The target was a class II fructose-bisphosphate aldolase.

Target sequence: MLCRSADLIAEAHASGSGIAAFNVITLEHVQAVADAARRTGRPAIVQISQNAVRHHGGDVMPLAAAVTAAARGGETRLALHLDHVEDMALLHRTAECGASSVMFDSSRLPDAENIAATREAARWAHSQGLFVEAELGEIGGKGSAHTPGVRTDPADAARFVAETGVDALAVAVGSSHAMVSRTAALDLQLIERISEEVPVPLVLHGSSGVPHTALRAAVKHGMTKINIGTLLNVSFTRAVRATLAQDPEVVDPRRYLGSARDAMTDAVSDCLMALTTSDSP

Starting minibinder sequence: MSEKELIKKLYKILERLIKAAYEKDYEELKKVYADIQILMINAYDYEELRKFAFKIFAILHKVYKKRKYNPEETEKKINEALEEFLKKIS

The predicted pose of the binder on its target:
């Protein structure tokens, strides 16, 4: 059965071992994350974004049901999280779909409005027993945390958490959509400073293209939850392309979907082994 | 879980915390740190209890995660926060 996100995140936060969260779009994504968690014995968070819900005709229930079904068997430690939820109607369905956590995203609003909206969402979500992640906008409230070059100010982060009551905070530390370099190091000193001021788990968005060694360093310096989405889609699509190129006459989707699932399982397994180390040396 | 049951769990957490801080028992501090996070989530209906638990969590964060060990100062801060909490619920 599904674990609570709070339990997995708190364990990772206390142990300094990190917890990976994978965005899923298809049944094959869900199966790949579940199979990788079983293969490695490591916990994982399965995320369904608001955009993925839109892809499914606005209905979160079918894909969420697949996540619940994939967690059957007892030994796989999976939790379900709704990601980048801006829509109040979707927020209100979080517990119904089996998710135990949500990222409420009003970070595009000016600071005062972002704080007010986030506080309201957090109060509601907490009344449902949900773990709440949110994101602080750009300093001055003029842009999103995803704006190139934006860095989270530690004092602003501490104030945001105190005023909203959120359980985890996504922070801008150099991994966002800044395309200065695929090999650019995360700002480890900034992560440390934010961690000094903010005791709740810190979340890293936009981790695709960041080397595993850099992600582990980020965890060591205070990051807890690592969001991974693009990697799975690249693995999926690459495998589909290879199958279609090898057999252009194929019509049975199982031929290329099976290959895609296997490729994603390998990619997720590598991430889980790299990021969620045991407490033992 | 009732507020009374959660408060009892919190008192046990405080006892474990103070003991582990004086003994420098890092494995117990890790467990207490995880336990207080979960208590805050479970206390969602009890605003003053959540605020108190968050203060304890922030103290633990410095002791355990940032390795700023001062058991006597830690115990003093815990007792001060506890006194404030007890006044608010009495």
């Amino acid at each position: 059965m599904l674990c609570r996100s709070a339990d997995l995140i708190a364990e990772a936060h206390a142990s300094g071992s990190g917890i990976a969260a994978f965005n899923v779009i298809t049944l094959e994504h869900v199966q790949a994350v579940a199979d990788a968690a079983r293969r490695t014995g490591r916990p994982a968070i399965v995320q369904i974004s608001q955009n993925a819900v839109r892809h499914h005709g606005g209905d979160v229930m079918p894909l969420a049901a697949a996540v619940t079904a994939a967690a059957r068997g007892g030994e796989t430690r999976l939790a379900l999280h709704l990601d980048h939820v801006e829509d109040m109607a979707l927020l209100h369905r979080t517990a119904e779909c089996g998710a135990s956590s949500v990222m409420f995203d009003s970070s595009r609003l000016p600071d005062a409005e972002n704080i007010a909206a986030t506080r309201e969402a957090a109060r509601w979500a907490h009344s449902q027993g949900l773990f709440v992640e949110a994101e602080l906008g750009e300093i001055g409230g003029k842009g999103s945390a995803h704006t190139p070059g934006v860095r989270t100010d530690p004092a602003d982060a501490a104030r945001f958490v105190a005023e909203t009551g959120v359980d985890a905070l996504a922070v801008a530390v150099g991994s966002s959509h800044a395309m200065v370099s695929r090999t650019a190091a995360l700002d480890l000193q900034l992560i440390e400073r934010i961690s000094e001021e903010v005791p709740v788990p810190l979340v890293l968005h936009g981790s695709s293209g960041v080397p595993h060694t850099a992600l582990r360093a980020a965890v060591k310096h205070g990051m807890t939850k690592i969001n991974i989405g693009t990697l799975l889609n690249v693995s999926f699509t690459r495998a589909v392309r290879a199958t279609l190129a090898q057999d252009p006459e194929v019509v049975d989707p199982r031929r290329y979907l099976g290959s895609a699932r296997d490729a994603m399982t390998d990619a997720v397994s590598d991430c889980l082994m790299a990021l969620t180390t045991s407490d033992s040396p | 879980m009732s507020e009374k049951e959660l408060i009892k769990k919190l008192y046990k957490i405080l006892e474990r915390l103070i003991k582990a801080a004086y003994e420098k028992d890092y494995e117990e501090l890790k467990k207490v740190y995880a336990d207080i996070q979960i208590l805050m989530i479970n206390a969602y209906d009890y605003e003053e209890l959540r605020k108190f638990a968050f203060k304890i969590f922030a103290i633990l964060h410095k002791v355990y995660k940032k390795r700023k060990y001062n058991p006597e100062e830690t115990e003093k801060k815990i007792n001060e926060a506890l006194e404030e909490f007890l006044k608010k619920i009495s």

All structures and binding outcomes described here were predicted by computation, and none was measured.

The first step was Y33F+N42D+F57L. In helix 2 of the binder, Y33 lay against target H13 and A14 and hydrogen-bonded to H13 and the P199 backbone, while N42 hydrogen-bonded to target R4. In helix 3, F57 covered target P199 and V200. Predicted binding was weaker than for the starting design, which remained the baseline. F33 kept the packing without the hydrogen bonds, D42 formed a salt bridge with R4, and L57 reached only P199. Binder K65 and K66 also lost polar contacts. These losses may have outweighed the gains, but no single substitution could be blamed.

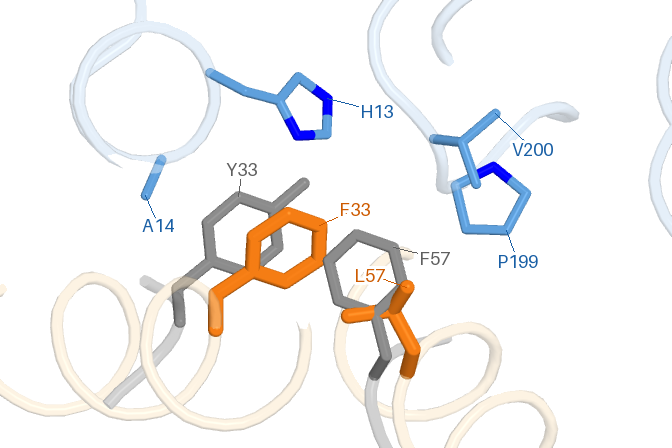
Y33F and F57L beside target H13, A14, P199 and V200, with old side chains in gray, new ones in orange and target residues in blue. The close-ups each come from a single predicted structure, whose polar contacts are dashed; a bond that most other predictions lack is treated as absent in the text.

Step 2 tested A34Q+N42D+H61Y. Binder A34 only grazed target A14, N42 bonded to target R4, and H61, in helix 3, rested on target P199 and hydrogen-bonded to the S195 backbone. The variant was predicted to bind much more weakly. It had no reliable placement on the target. A tyrosine may have been too long for the site of H61, although the other substitutions could have contributed.

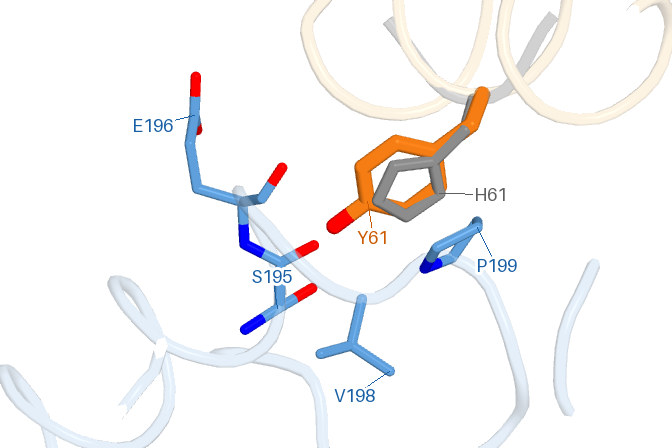
H61Y laid onto the earlier design's pose, near target S195, E196, V198 and P199.

In step 3, L60A shortened a helix 3 residue that had no stable contact with the target. The modelled interface improved, and L60A was carried into the baseline. A60 made no stable contact either, but binder Q37 gained packing against target P201 and binder I38 lost its contact with target D7. The effect was presumably indirect, and these contacts did not clearly explain it.

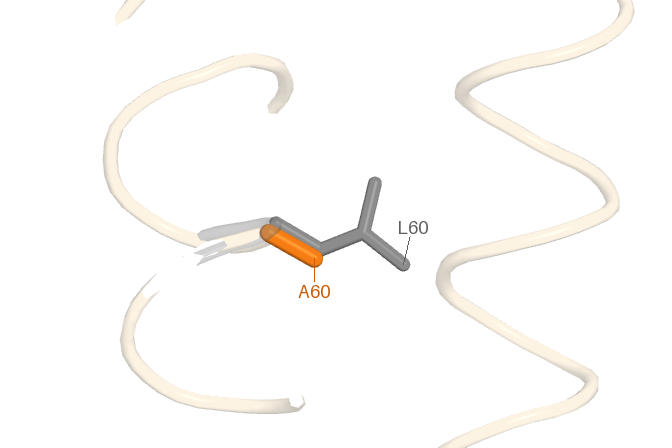
L60A, with no target residue close enough to be drawn.

Step 4 introduced I38P in helix 2, where the isoleucine lay against target A6. This was computed to be strongly unfavorable, and no dependable bound arrangement emerged. Proline lacks the amide hydrogen needed for helical hydrogen bonding, so it probably distorted a helix that supplied much of the binding face.

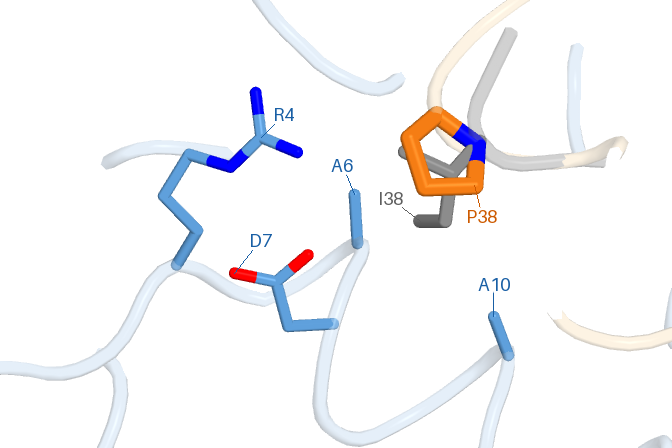
I38P laid onto the earlier design's pose, near target R4, A6, D7 and A10.

Step 5 combined K30I+I38G+Y44N. Binder K30 touched target A14, I38 touched target A6, and Y44, in the loop between helices 2 and 3, lay against target H126 and G129. Predicted binding was far weaker, and the position of the binder became uncertain. Glycine may have loosened helix 2, and asparagine offered much less packing surface than tyrosine, but the effects were not separated.

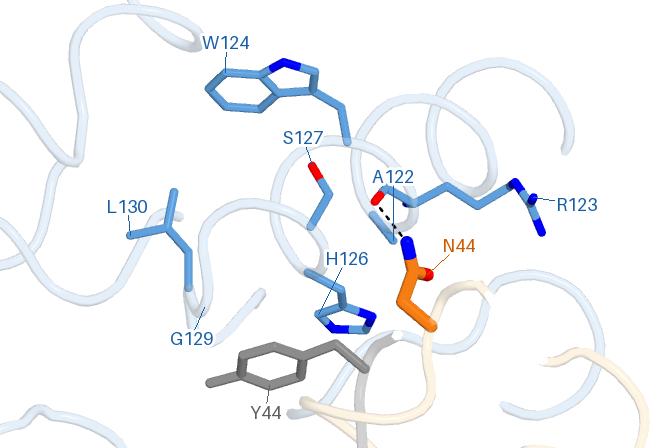
Y44N near target A122, R123, W124, H126, S127, G129 and L130.

Step 6 made the substitution K65H in helix 3, where the lysine hydrogen-bonded to the backbone of target H13. The modelled interface deteriorated sharply. H65 found no lasting partner, and the binder also lost the hydrogen bond from K66 to target S195 and the salt bridge from K68 to target E196. The shorter, mostly neutral histidine probably could not match the reach of lysine, leaving this end of the helix poorly anchored.

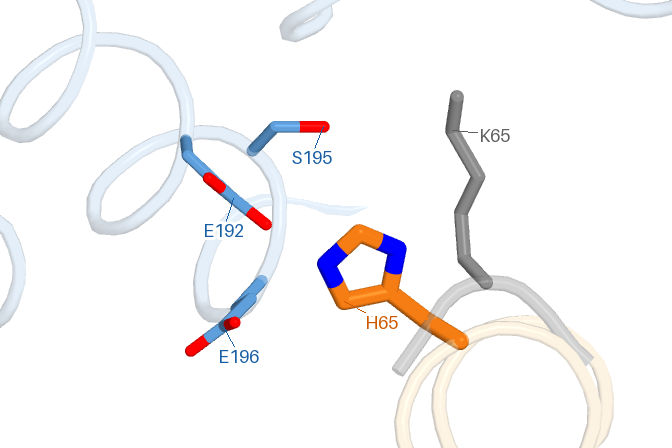
K65H near target E192, S195 and E196, with the old binder laid onto the new pose.

In step 7, Y33W replaced the tyrosine that lay against target H13 and A14 and bonded to H13 and the P199 backbone. The substitution was expected to hurt binding. W33 retained only the packing against H13, and binder K30 and I41 lost contact with target A14 and F131, respectively. New hydrogen bonds from binder Q37 and a salt bridge between binder E47 and target R123 did not compensate. The larger indole ring probably fitted poorly against this target helix.

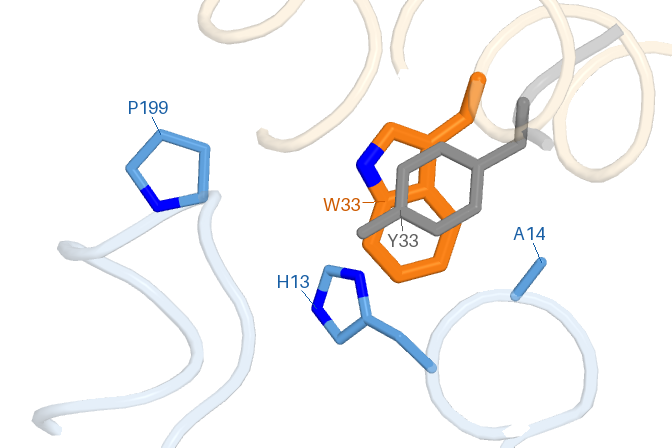
Y33W beside target H13, A14 and P199.

Step 8 reversed a charge in helix 3 with E47K, at a glutamate that had no persistent target contact in the baseline. The variant was predicted to bind far more weakly. K47 also had no persistent partner, so direct contacts did not account for the result. Target R123 was nearby, however, and repulsion between the positive side chains was a plausible cause.

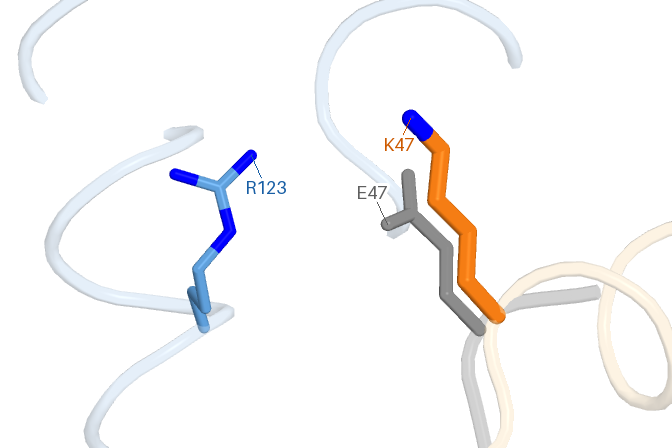
E47K near target R123.

Step 9 tested Y64W in helix 3. The tyrosine sat against target A14 and hydrogen-bonded to its backbone. Predicted binding weakened. W64 merely brushed H13 and A14, and the bonds from binder K65 to target H13 and from binder K68 to target E196 disappeared. Tryptophan apparently could not reproduce the way the tyrosine ring positioned its hydroxyl at the target backbone.

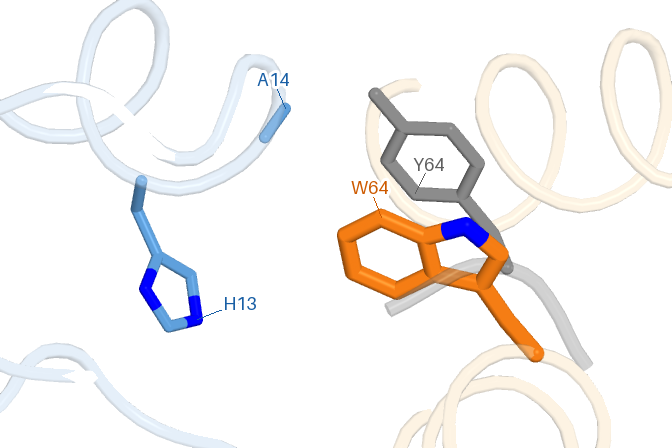
Y64W beside target H13 and A14.

Step 10 combined Y33F+A34L+N70S. Binder Y33 still engaged target H13, A14 and the P199 backbone, A34 made marginal contact with A14, and the loop residue N70 had no regular target partner. This design was predicted to bind more tightly and became the baseline. F33 preserved the packing against H13 and A14, L34 reached target A10 and E11, and S70 remained without a partner. Binder K30 also gained a hydrogen bond to target S15. Leucine may have filled space that alanine left empty, although its contribution was not isolated. The hydroxyl at binder position 33 appeared dispensable in this context.

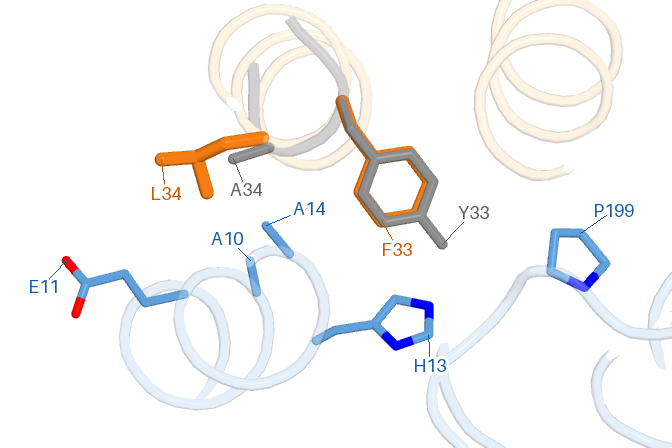
Y33F and A34L beside target A10, E11, H13, A14 and P199.

Step 11 was Y44F+R50K+K68Q. Binder Y44 lay across target H126, G129, L130 and D167 and hydrogen-bonded to D167 and the L130 backbone. R50, in helix 3, formed a salt bridge with D167 and bonded to the target G165 backbone, while the loop residue K68 lightly touched target E196. Together the substitutions were computed to be highly unfavorable. The binder shifted on the target, and its K30 lost contact with target A14 and S15. K50 kept the arginine's interactions and Q68 had no stable partner, while F44 packed against a partly different surface, including target A6 and F131, without hydrogen bonds. Loss of the tyrosine hydroxyl may have released the loop, but this was not tested alone.

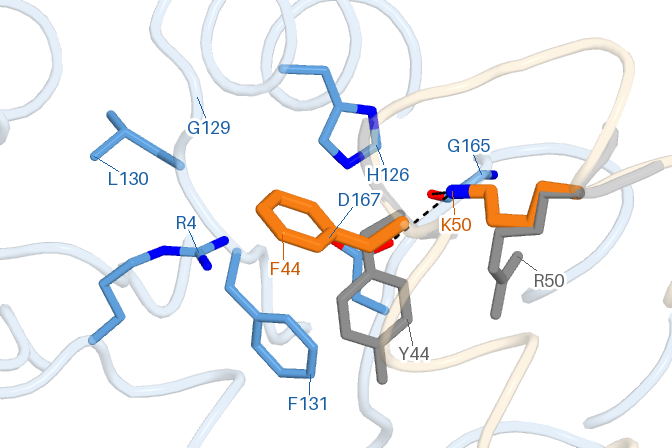
Y44F and R50K near target R4, H126, G129, L130, F131, G165 and D167, with the old binder laid onto the new pose.

Step 12 introduced I41A+N42D+F57L. In helix 2, I41 lay against target A6 and F131 and N42 scarcely reached target R4, while in helix 3, F57 covered target P199 and V200. Predicted binding was stronger, and all three substitutions entered the baseline. A41 only skimmed R4 and A6, D42 formed a salt bridge with R4, and L57 kept P199. Binder Y44 gained a hydrogen bond to the F131 backbone, and binder F54 picked up V200. The smaller side chains may have let their neighbors settle closer while the aspartate added charge complementarity. N42D and F57L had also been part of the unfavorable first step, so their value may have depended on the surrounding residues.

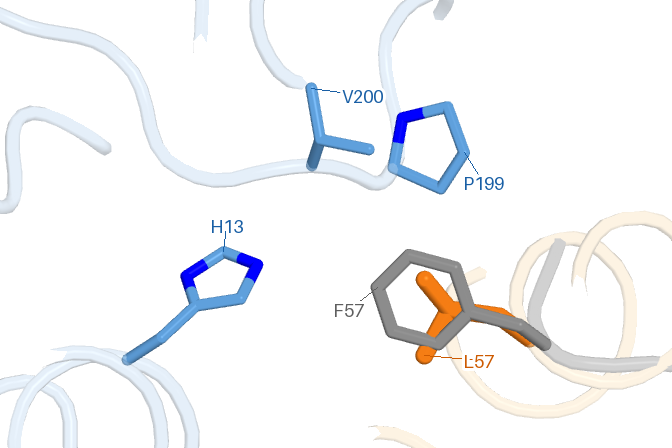
F57L beside target H13, P199 and V200.

In step 13, E47D shortened a binder glutamate that now formed a salt bridge with target R123. Predicted binding was essentially unchanged, and the baseline was retained. D47 kept the negative charge but made no stable contact, which suggested that the direct salt bridge contributed little.

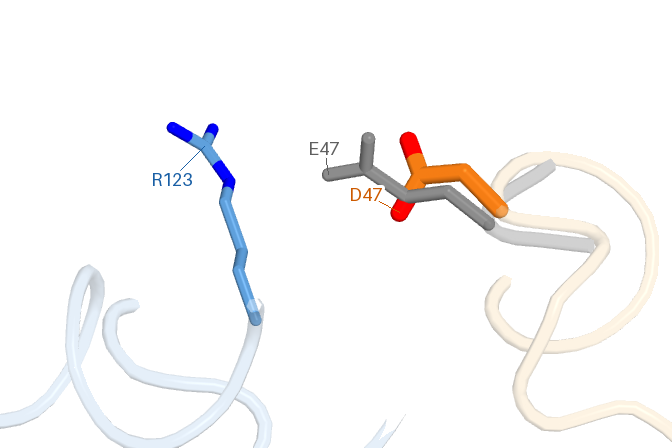
E47D near target R123.

Step 14 combined E47K+R50Q+Y64V. Binder E47 paired with target R123, R50 bonded to target H126 and paired with D167, and Y64 bonded to the target A14 backbone. The combination was expected to hurt binding severely, and it gave no trustworthy bound structure. E47K alone had been strongly unfavorable in an earlier baseline. In addition, glutamine could not supply a charge to D167, and valine had no hydroxyl for A14, so each substitution could have contributed.

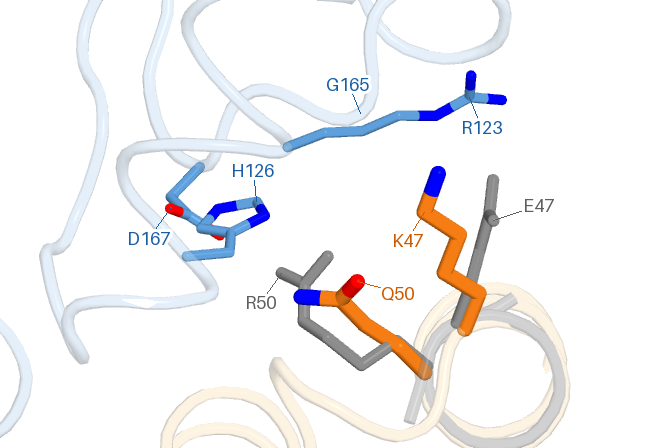
R50Q and E47K laid onto the earlier design's pose, near target R123, H126, G165 and D167.

Step 15 tested L34M+K62Q+K68E. Binder L34 lay against target A10 and E11. K62, in helix 3, hydrogen-bonded to the backbone of target E196, and K68 formed a salt bridge with its side chain. The modelled interface deteriorated. M34 kept the leucine's contacts and added A14, but neither Q62 nor E68 held on to the target, and binder K66 lost its bond to target S195. The loss of positive charge around the acidic E196 was a likelier cause than the methionine.

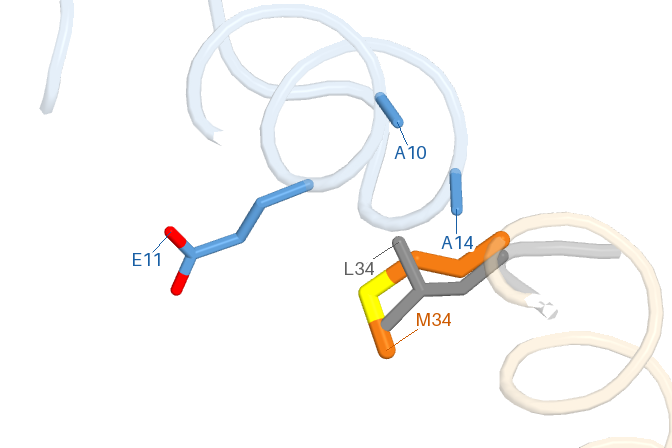
L34M beside target A10, E11 and A14.

Step 16 applied E47Q, neutralizing the binder residue paired with target R123. The substitution was computed to be about neutral and was not adopted. Q47 made only glancing contact with R123. Taken with E47D and E47K, this suggested that avoiding a positive charge here mattered more than forming a salt bridge.

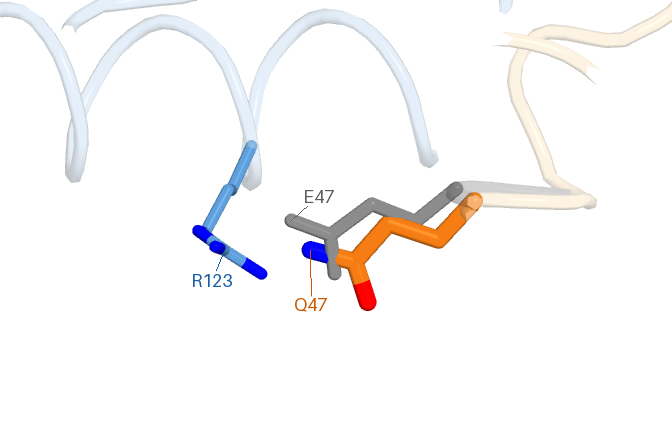
E47Q near target R123.

Step 17 was D42Y+R50L+K62N. Binder D42 paired with target R4, R50 engaged target H126 and D167, and K62 bonded to the target E196 backbone. The variant was predicted to bind much more weakly and could not be placed reliably. Charged partners were removed at separate parts of the interface, which probably explained the decline, although their individual shares were unknown.

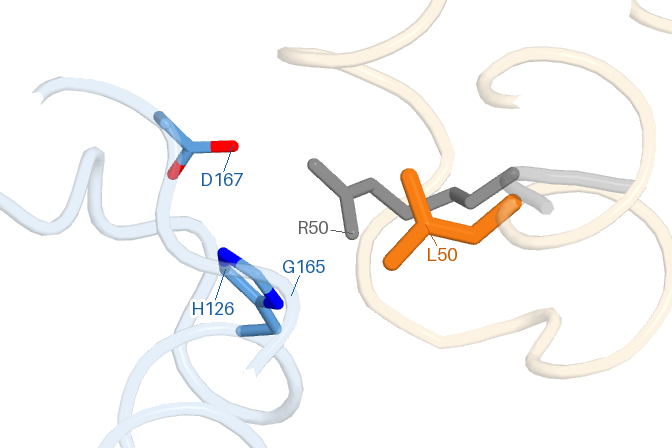
R50L near target H126, G165 and D167.

The best design overall came from step 12 and carried Y33F+A34L+I41A+N42D+F57L+L60A+N70S. It was predicted to bind far more tightly than the starting design, with a confidently modelled interface.

Final sequence: MSEKELIKKLYKILERLIKAAYEKDYEELKKVFLDIQILMADAYDYEELRKFAFKILAIAHKVYKKRKYSPEETEKKINEALEEFLKKIS

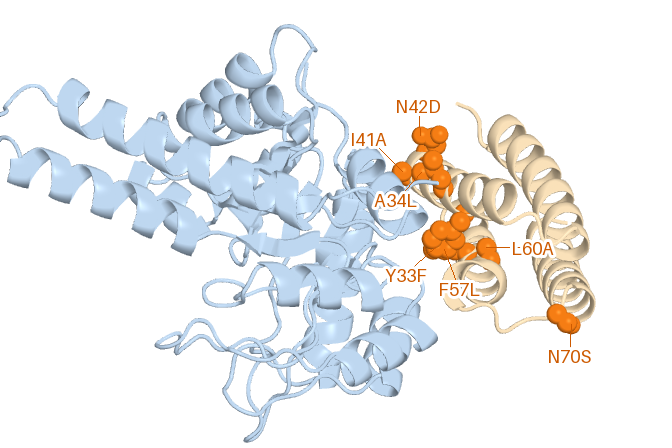
The whole final complex, with the target in pale blue, the binder in pale orange and the side chains that differ from the start as orange spheres.

The predictions favored a binder with nonpolar contacts at the center and matched polar groups around them. An intact helix 2 presented F33, L34, Q37 and I38 to the target helix spanning D7 to A14, while F54, L57, A58 and H61 in helix 3 gathered around target P199. Small residues suited binder positions 41 and 60. Around this center, the predictions favored an acidic residue at 42 facing target R4, tyrosine at 44 along target H126 to F131, and arginine at 50 facing target D167. They also favored Y64 and K65 against the backbone of target A14 and H13, and lysines at 62, 66 and 68 near target S195 and E196. Most of these preferences came from combined substitutions or retained contacts and were therefore tentative. Single substitutions gave the clearest guidance on what to avoid for predicted binding: proline at binder position 38, tryptophan at 33 or 64, histidine at 65, and lysine at 47, where an acidic residue or glutamine was tolerated beside target R123.